# Mutating a minibinder against cytochrome C

The target is cytochrome C from Marinospirillum: MQNKKWLPLGAALILTLGLSLPMHAGSLSEDVDLRIETFDEIDRLFKALRFKVVNMRSEDHKGAMEYSDQLIRHAYRLPGLFEEPSPREQFPQSRARPQIWDRKDRYDFLLNQFTDNLEEIHELLEQERLTDAGRLIDRTAQSCRQCHNTFRYR

The starting binder is: MELTPKERAELLYKEISKGSPEEKQESLKRVDRLIMENSGDPELSSALFTVAYLTFMELRAAGYPGAESQ

Predicted complex (target, then binder):
């Protein structure tokens, strides 16, 4: 009789469930969650940078450079989080359109342009060129909206 | 008792809003620093950004030079 297999089956089920749930670090769903968080951080930091440089016209260039440095670090995490197709159709928490992967070269070009703009903003702040930095910040904000219109659901 | 990030920001804004325009300008610099220092706490930094924005709009409505648009 196989009554003793209730112990092995129970242990195997626990181990299987445990392995399935806690050991999915780096799963595609976790990458989707991380990119959502990364975009939220970028949005907050970009708004704070824009407010400081464009609205306040603050001469605290080092403080503005702290914002731009954090922005650059977060923005460089994004390419790795979009390598595998993971649109809203598969991951309802996401606002990503399939066009990101259907037009991956175009998406990657726009993302690289964004990161290049962030680096140029940082350089302008280092040079204490606040007005020029503010103009590039505003142009970068326009580029973000255009990219969102193409690649993100409402 | 511990206050939420929103409650902490609301208390700060109540104190800032009592100030003269000159005091509000100084407070705006302080809030900007707090946003940066708390960038690792999204709820707090977002609430602090709202305080900064409201303070700026009050200064702009009063015609204060540091709040003028370009």
């Amino acid at each position: 009789m196989q009554n003793k297999k209730w112990l092995p089956l129970g242990a195997a089920l626990i181990l299987t469930l445990g392995l399935s749930l806690p050991m999915h670090a780096g799963s595609l769903s976790e990458d989707v969650d991380l990119r959502i968080e990364t975009f939220d951080e970028i949005d907050r930091l970009f708004k704070a940078l824009r407010f400081k440089v464009v609205n306040m016209r603050s001469e605290d260039h080092k403080g503005a450079m702290e914002y731009s440095d954090q922005l650059i670090r977060h923005a460089y995490r994004l390419p790795g989080l979009f390598e595998e197709p993971s649109p809203r159709e598969q991951f309802p928490q996401s606002r990503a359109r399939p066009q990101i992967w259907d037009r991956k070269d175009r998406y990657d070009f726009l993302l690289n342009q964004f990161t290049d703009n962030l680096e140029e903003i940082h350089e302008l702040l280092e040079q204490e060129r606040l007005t020029d930095a503010g103009r590039l910040i505003d142009r970068t904000a326009q580029s973000c909206r255009q990219c969102h219109n193409t690649f993100r659901y409402r | 008792m511990e206050l939420t990030p929103k409650e902490r920001a609301e208390l700060l804004y109540k104190e800032i809003s009592k100030g003269s325009p000159e005091e509000k300008q100084e407070s705006l610099k302080r809030v900007d620093r707090l946003i940066m220092e708390n960038s690792g706490d999204p709820e707090l930094s977002s609430a602090l950004f709202t305080v900064a924005y409201l303070t700026f709009m009050e200064l702009r409505a009063a015609g204060y030079p540091g709040a003028e648009s370009q």

All structures and effects on binding here are computed predictions, not measurements.

1. Applied to the starting binder, our first template, tyrosines in place of Asp32 and Arg33 are predicted to be detrimental to binding. Asp32, on helix 2, forms a salt bridge with target Lys52 and hydrogen bonds with target Tyr67, while Arg33 has no steady partner. The mutant cannot be placed reliably, perhaps because tyrosine lacks the charge for that bridge.

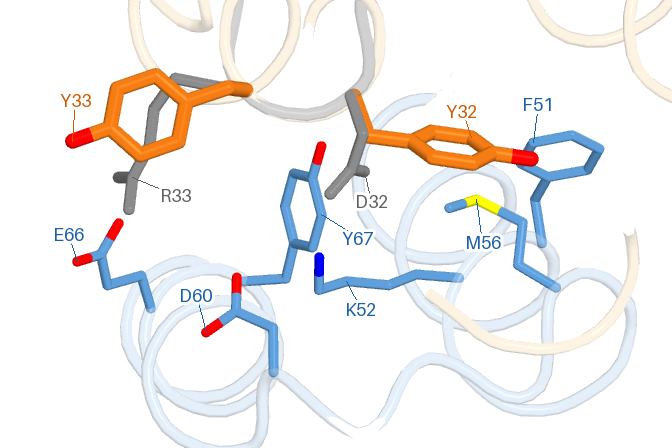
Tyrosines replacing Asp32 and Arg33, overlaid on the template pose near target Lys52 and Tyr67, with old side chains gray, new ones orange and target residues blue. Each close-up shows one of several predicted models, with close polar atoms joined by dashes; the text follows the consensus of the predictions, so the two can differ.

2. Carrying leucine in place of Met36, the binder is greatly improved in predicted binding. Methionine on helix 2 rests against target Glu66 and Tyr67. Leucine keeps both, reaches target Gly63 and adds a backbone hydrogen bond to target Tyr67, though binder Ile35 loses its hold on that ring. The branched side chain may fit better beside the small glycine. This design becomes the template.

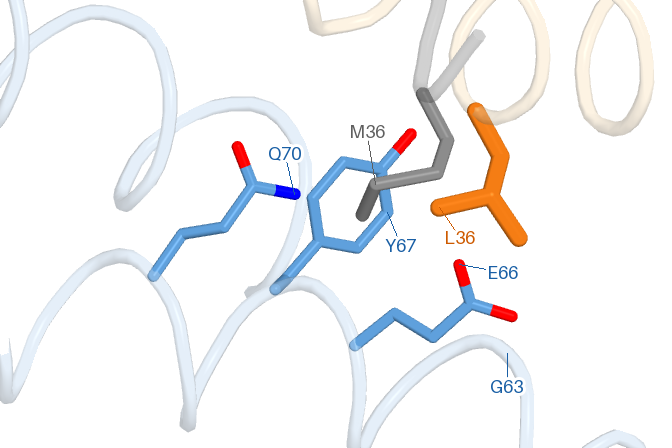
Leucine replacing Met36, beside target Gly63, Glu66 and Tyr67.

3. With tyrosine in place of Asp32 and glutamate in place of Pro42, binding is expected to decrease sharply. In the template, Asp32 pairs with target Lys52, and Pro42 on helix 3 leans against target Arg44. No dependable arrangement emerges for the mutant, and this design alone cannot divide the blame.

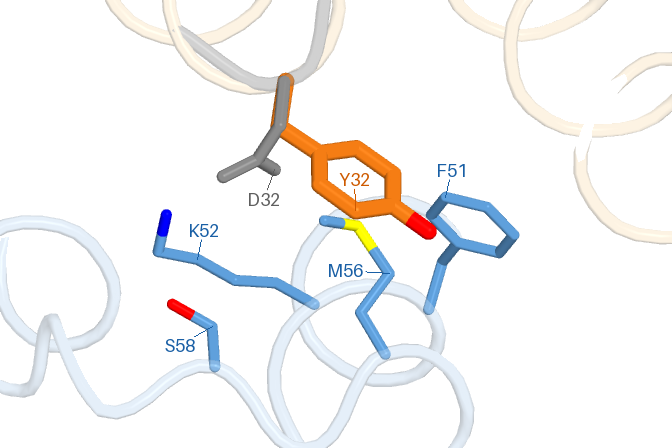
Tyrosine replacing Asp32, overlaid on the template pose near target Lys52 and Met56.

4. Methionines in place of Ser45 and Phe49, both on helix 3, weaken predicted affinity. Position 45 trades a hydrogen bond to target Arg44 for packing against it and target Leu45. Position 49 keeps target Ala48 and Phe51 but loses target Lys47. The binder shifts, gaining contact with target Tyr67 while its Leu28 leaves target Phe51 and Met56, which may be the costly loss.

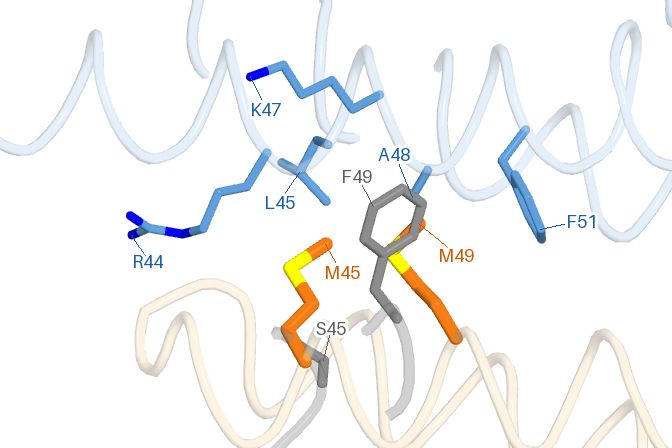
Methionines replacing Ser45 and Phe49, near target Arg44, Ala48 and Phe51.

5. With phenylalanine in place of Gln25 and tyrosine in place of Lys29, the modelled interface binds far better. Both sit on helix 2, where position 25 has no steady contact before or after. Lys29 only grazes target Met56, whereas tyrosine lies against it. Aromatic rings suit methionine, so Tyr29 is the likelier contributor, though it is not tested alone. Both mutations enter the template.

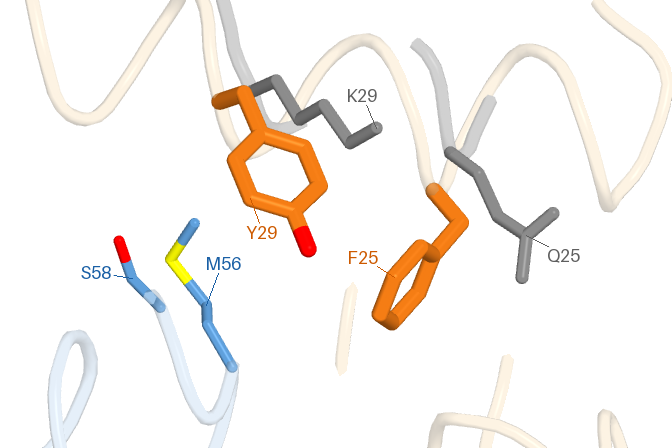
Phenylalanine replacing Gln25 and tyrosine replacing Lys29, near target Met56 and Ser58.

6. For arginine in place of Glu26 and serine in place of Pro42, the predicted result is rough parity with the template. Position 26 has no steady partner either way, and serine meets target Arg44 as proline does. Neither mutation is kept.

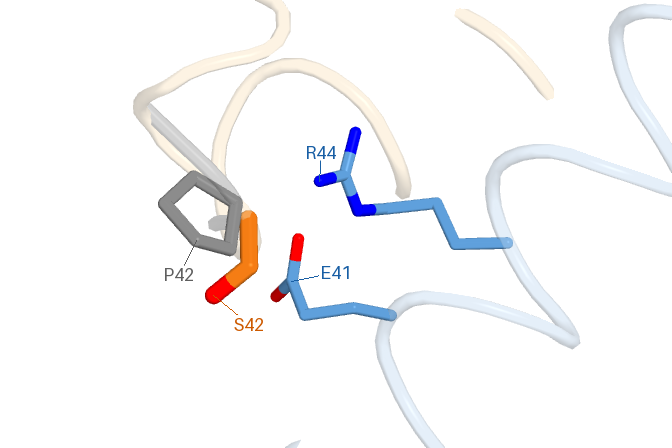
Serine replacing Pro42, near target Glu41 and Arg44.

7. Phenylalanine in place of Asp32, with isoleucine in place of Phe49, is predicted to be highly detrimental to binding. The pair removes both the charge facing target Lys52 and the ring covering target Lys47, Ala48 and Phe51. Either loss could explain why the binder's position becomes uncertain.

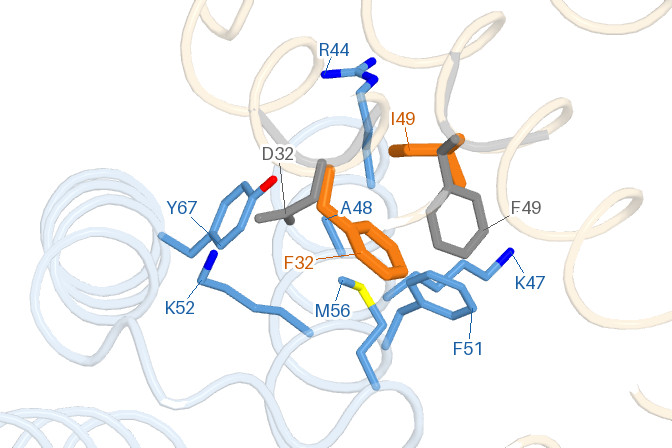
Phenylalanine replacing Asp32 and isoleucine replacing Phe49, overlaid on the template pose near target Phe51 and Lys52.

8. Carrying only tyrosine in place of Asp32, the binder is severely impaired in predicted binding. It again has no reliable placement, so this mutation is damaging by itself. The lost salt bridge to target Lys52 is a plausible cause, although the ring's bulk could also matter.

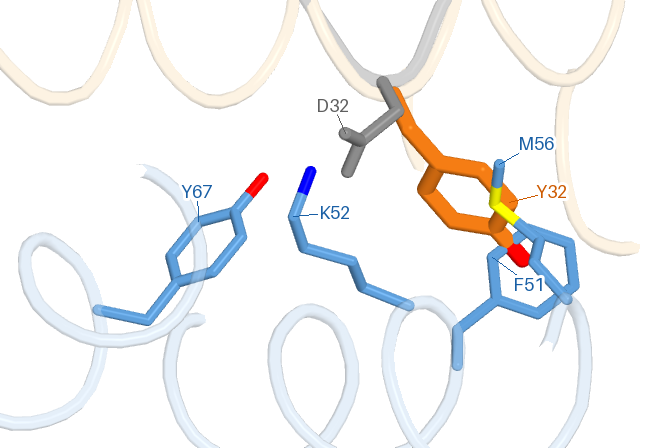
Tyrosine replacing Asp32, overlaid on the template pose near target Lys52 and Tyr67.

9. With glutamine in place of Pro42, binding is expected to stay about level, and the template is unchanged. Glutamine, like proline and serine, lies against target Arg44, suggesting that this contact needs no particular shape.

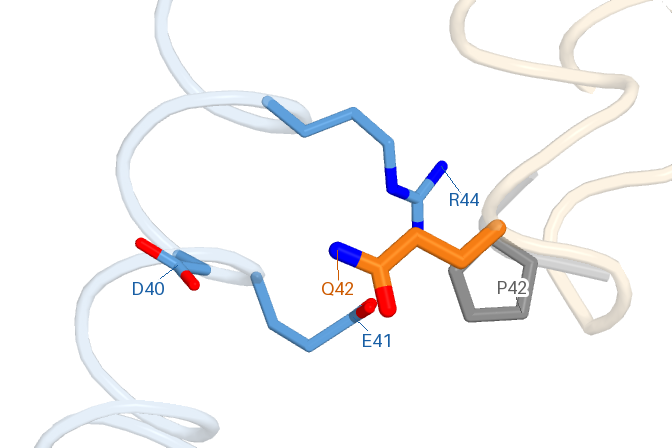
Glutamine replacing Pro42, near target Asp40, Glu41 and Arg44.

10. Valine in place of Ile35 leaves predicted affinity much as it is. Isoleucine on helix 2 only brushes target Ala48 and Tyr67. Valine settles against that tyrosine, but binder Pro42 loses contact with target Arg44, and the changes may offset each other. The template keeps isoleucine.

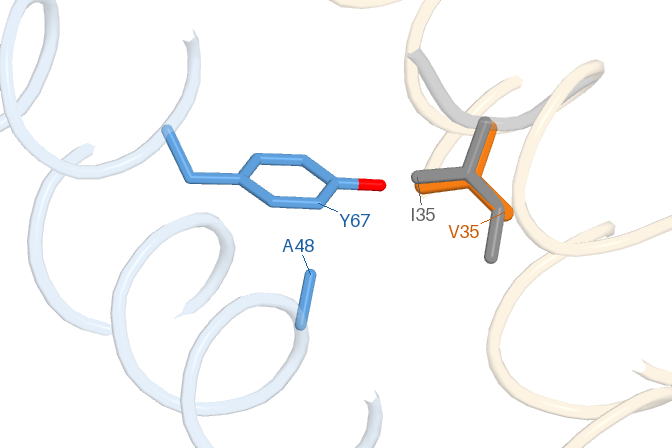
Valine replacing Ile35, near target Ala48 and Tyr67.

11. With arginines in place of Leu28 and Phe56, the modelled interface binds far worse. Leu28 on helix 2 contacts target Phe51 and Met56, and Phe56 on helix 3 contacts target Phe51 and Asn55. The mutant finds no convincing fit, probably because burying charges against this largely hydrophobic patch is costly.

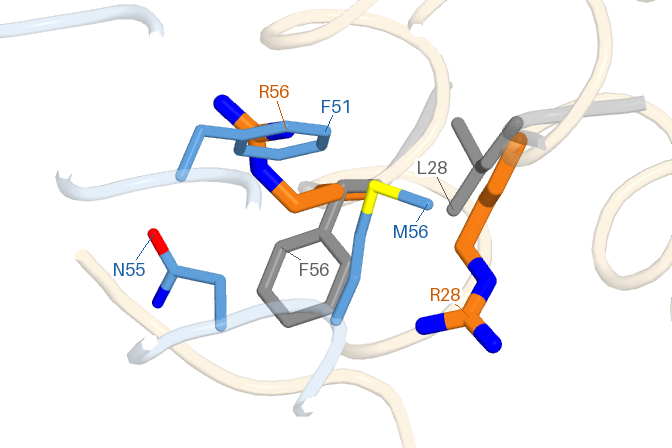
Arginines replacing Leu28 and Phe56, overlaid on the template pose near target Phe51, Asn55 and Met56.

12. For leucine in place of Tyr13 and aspartate in place of the binder's Gln70, the predicted result is a gain in binding. Position 13, on helix 1, makes no steady contact in either form. At the tail, glutamine skims target Arg57, whereas aspartate makes a backbone hydrogen bond with target Arg50, and binder Ser69 gains a hydrogen bond to target Asn55. A better anchored tail may explain the gain, but Leu13 could help indirectly. Both mutations join the template.

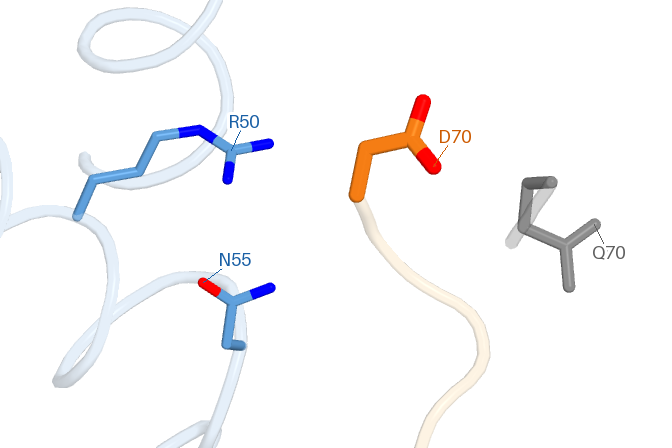
Aspartate replacing binder Gln70 near target Arg50 and Asn55, with the old binder overlaid on the new pose.

13. Asparagine in place of Leu36, with methionine in place of Ser69, is predicted to be very harmful to binding. Asparagine keeps contact with target Gly63 and Tyr67 and adds hydrogen bonds to target Lys52, Glu66 and the Gly63 backbone. Methionine touches target Asn55 without serine's hydrogen bond. Elsewhere, binder Tyr29 and Ser39 gain hydrogen bonds, but binder Phe25 and Phe56 leave target Met56, and the tail releases target Arg50. New hydrogen bonds may not repay lost hydrophobic contact, since polar groups must first shed water.

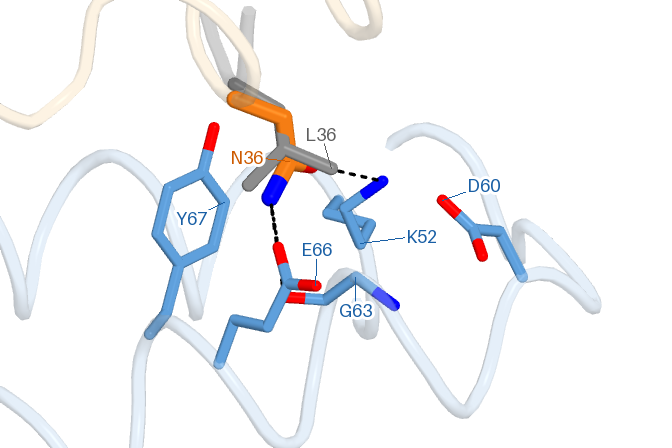
Asparagine replacing Leu36, near target Lys52, Gly63, Glu66 and Tyr67.

14. Carrying tyrosine in place of Asp32 and glutamate in place of Ser46, the binder is greatly impaired in predicted binding. Ser46 on helix 3 scarcely reaches target Arg44. Glutamate could in principle pair with that arginine, but with the bridge to target Lys52 gone, no trustworthy complex emerges.

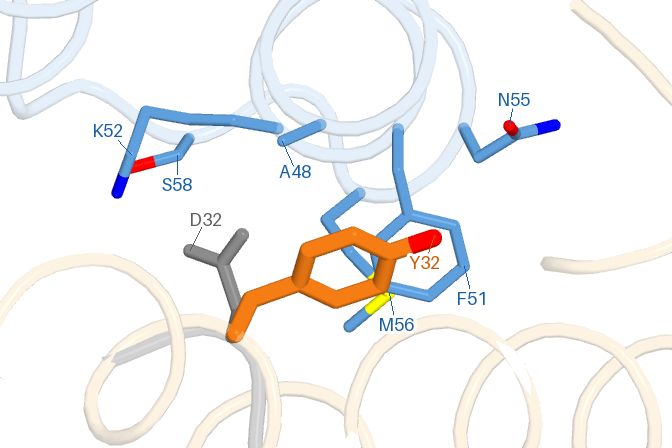
Tyrosine replacing Asp32, overlaid on the template pose near target Phe51 and Lys52.

15. With valine in place of Phe56, binding is expected to fall steeply. The template's ring spans target Phe51, Asn55 and Met56, and without it the binder's placement is doubtful. Valine is also hydrophobic, so the position appears to need reach or a broad aromatic face as well.

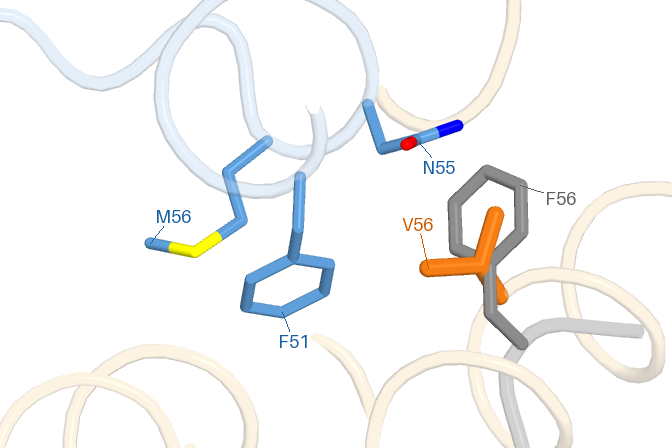
Valine replacing Phe56, near target Phe51, Asn55 and Met56.

16. Alanine in place of Asp32 and lysine in place of Ser39 greatly weaken predicted affinity. Ser39, in the loop after helix 2, makes a backbone hydrogen bond to target Arg44, while the mutant's contacts cannot be assigned reliably. Alanine removes the bridge to target Lys52 without adding bulk, which suggests that charge matters, although the new lysine may share the blame.

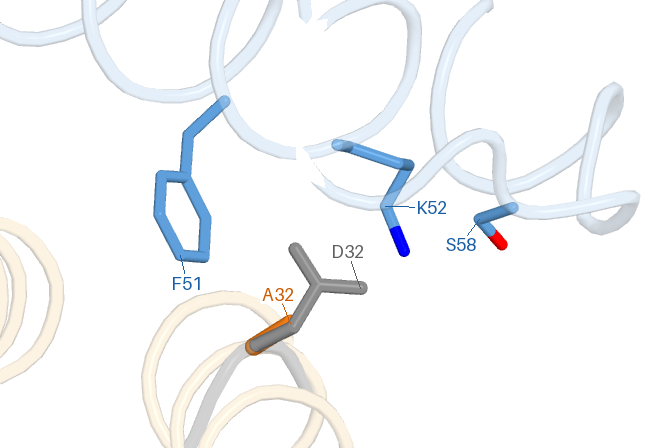
Alanine replacing Asp32, overlaid on the template pose near target Phe51 and Lys52.

17. With lysine in place of Leu36 and glutamate in place of Phe49, the modelled interface binds much worse. The original side chains lie against target Tyr67 and Phe51 respectively, among other residues. Charged replacements probably suit these aromatic surfaces poorly, and no clear binding mode remains.

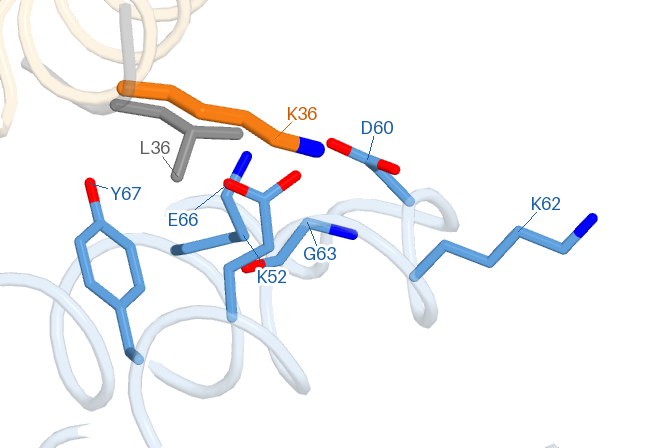
Lysine replacing Leu36, overlaid on the template pose near target Gly63, Glu66 and Tyr67.

18. For lysine in place of Tyr29 and alanine in place of Ser39, the predicted result is a large loss in binding. Alanine preserves the backbone hydrogen bond to target Arg44. Lysine, however, makes only glancing contact with target Met56, and binder Phe56 loses that methionine too. This echoes design 5 in pointing to Tyr29, again without isolating it.

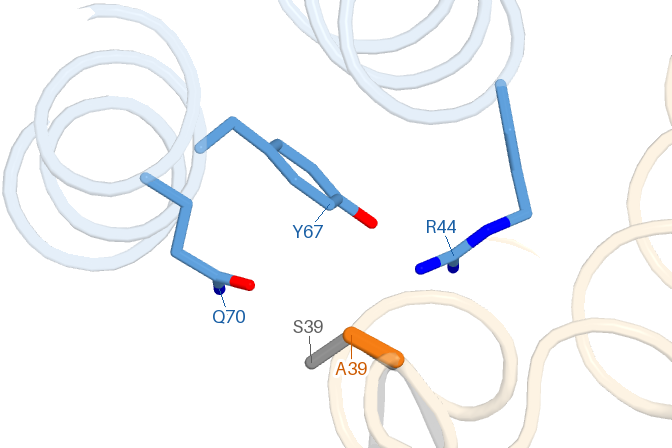
Alanine replacing Ser39, near target Arg44, Tyr67 and Gln70.

19. Tyrosine in place of Phe49, with aspartate in place of Ser69, is predicted to be roughly neutral for binding. Tyrosine keeps the ring's contacts with target Lys47 and Phe51. The tail loses its hydrogen bonds to target Asn55 and Arg50, so these may be dispensable, unless tyrosine compensates. Neither mutation is kept.

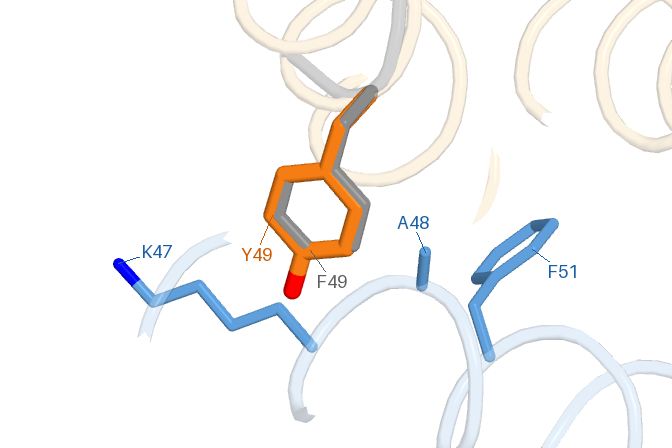
Tyrosine replacing Phe49, near target Lys47, Ala48 and Phe51.

The best overall is design 12, which carries Leu13, Phe25, Tyr29, Leu36 and Asp70. Its interface is confidently modelled, and it is predicted to bind far better than the start.

Its sequence is: MELTPKERAELLLKEISKGSPEEKFESLYRVDRLILENSGDPELSSALFTVAYLTFMELRAAGYPGAESD

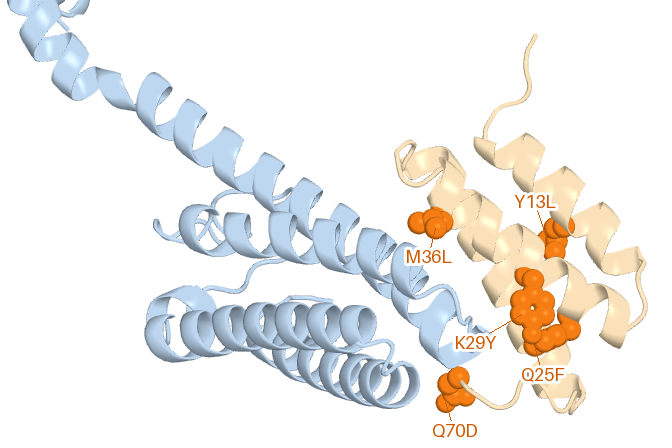
The final complex, with the target pale blue, the binder pale orange and side chains that differ from the start as orange spheres.

The predictions favor a binder that covers target Phe51 and Met56 with large hydrophobic side chains. Binder Leu28 and Phe56 touch both, Phe49 and the small Ala52 meet the phenylalanine, and Phe25 and Tyr29 meet the methionine. Tyrosine also appears acceptable at binder position 49. Beside this patch, the predictions favor aspartate at position 32, pairing with target Lys52, and leucine at 36, against target Gly63, Glu66 and Tyr67.

There is more freedom at binder position 35, which accepts valine, and at 42, which accepts serine or glutamine, while the tail's hydrogen bonds are of uncertain value. The changes to avoid are replacing Asp32, shrinking Phe56 and, judging from paired mutations, removing the rings at 29 and 49 or putting charged or strongly polar side chains at 28, 36, 49 or 56.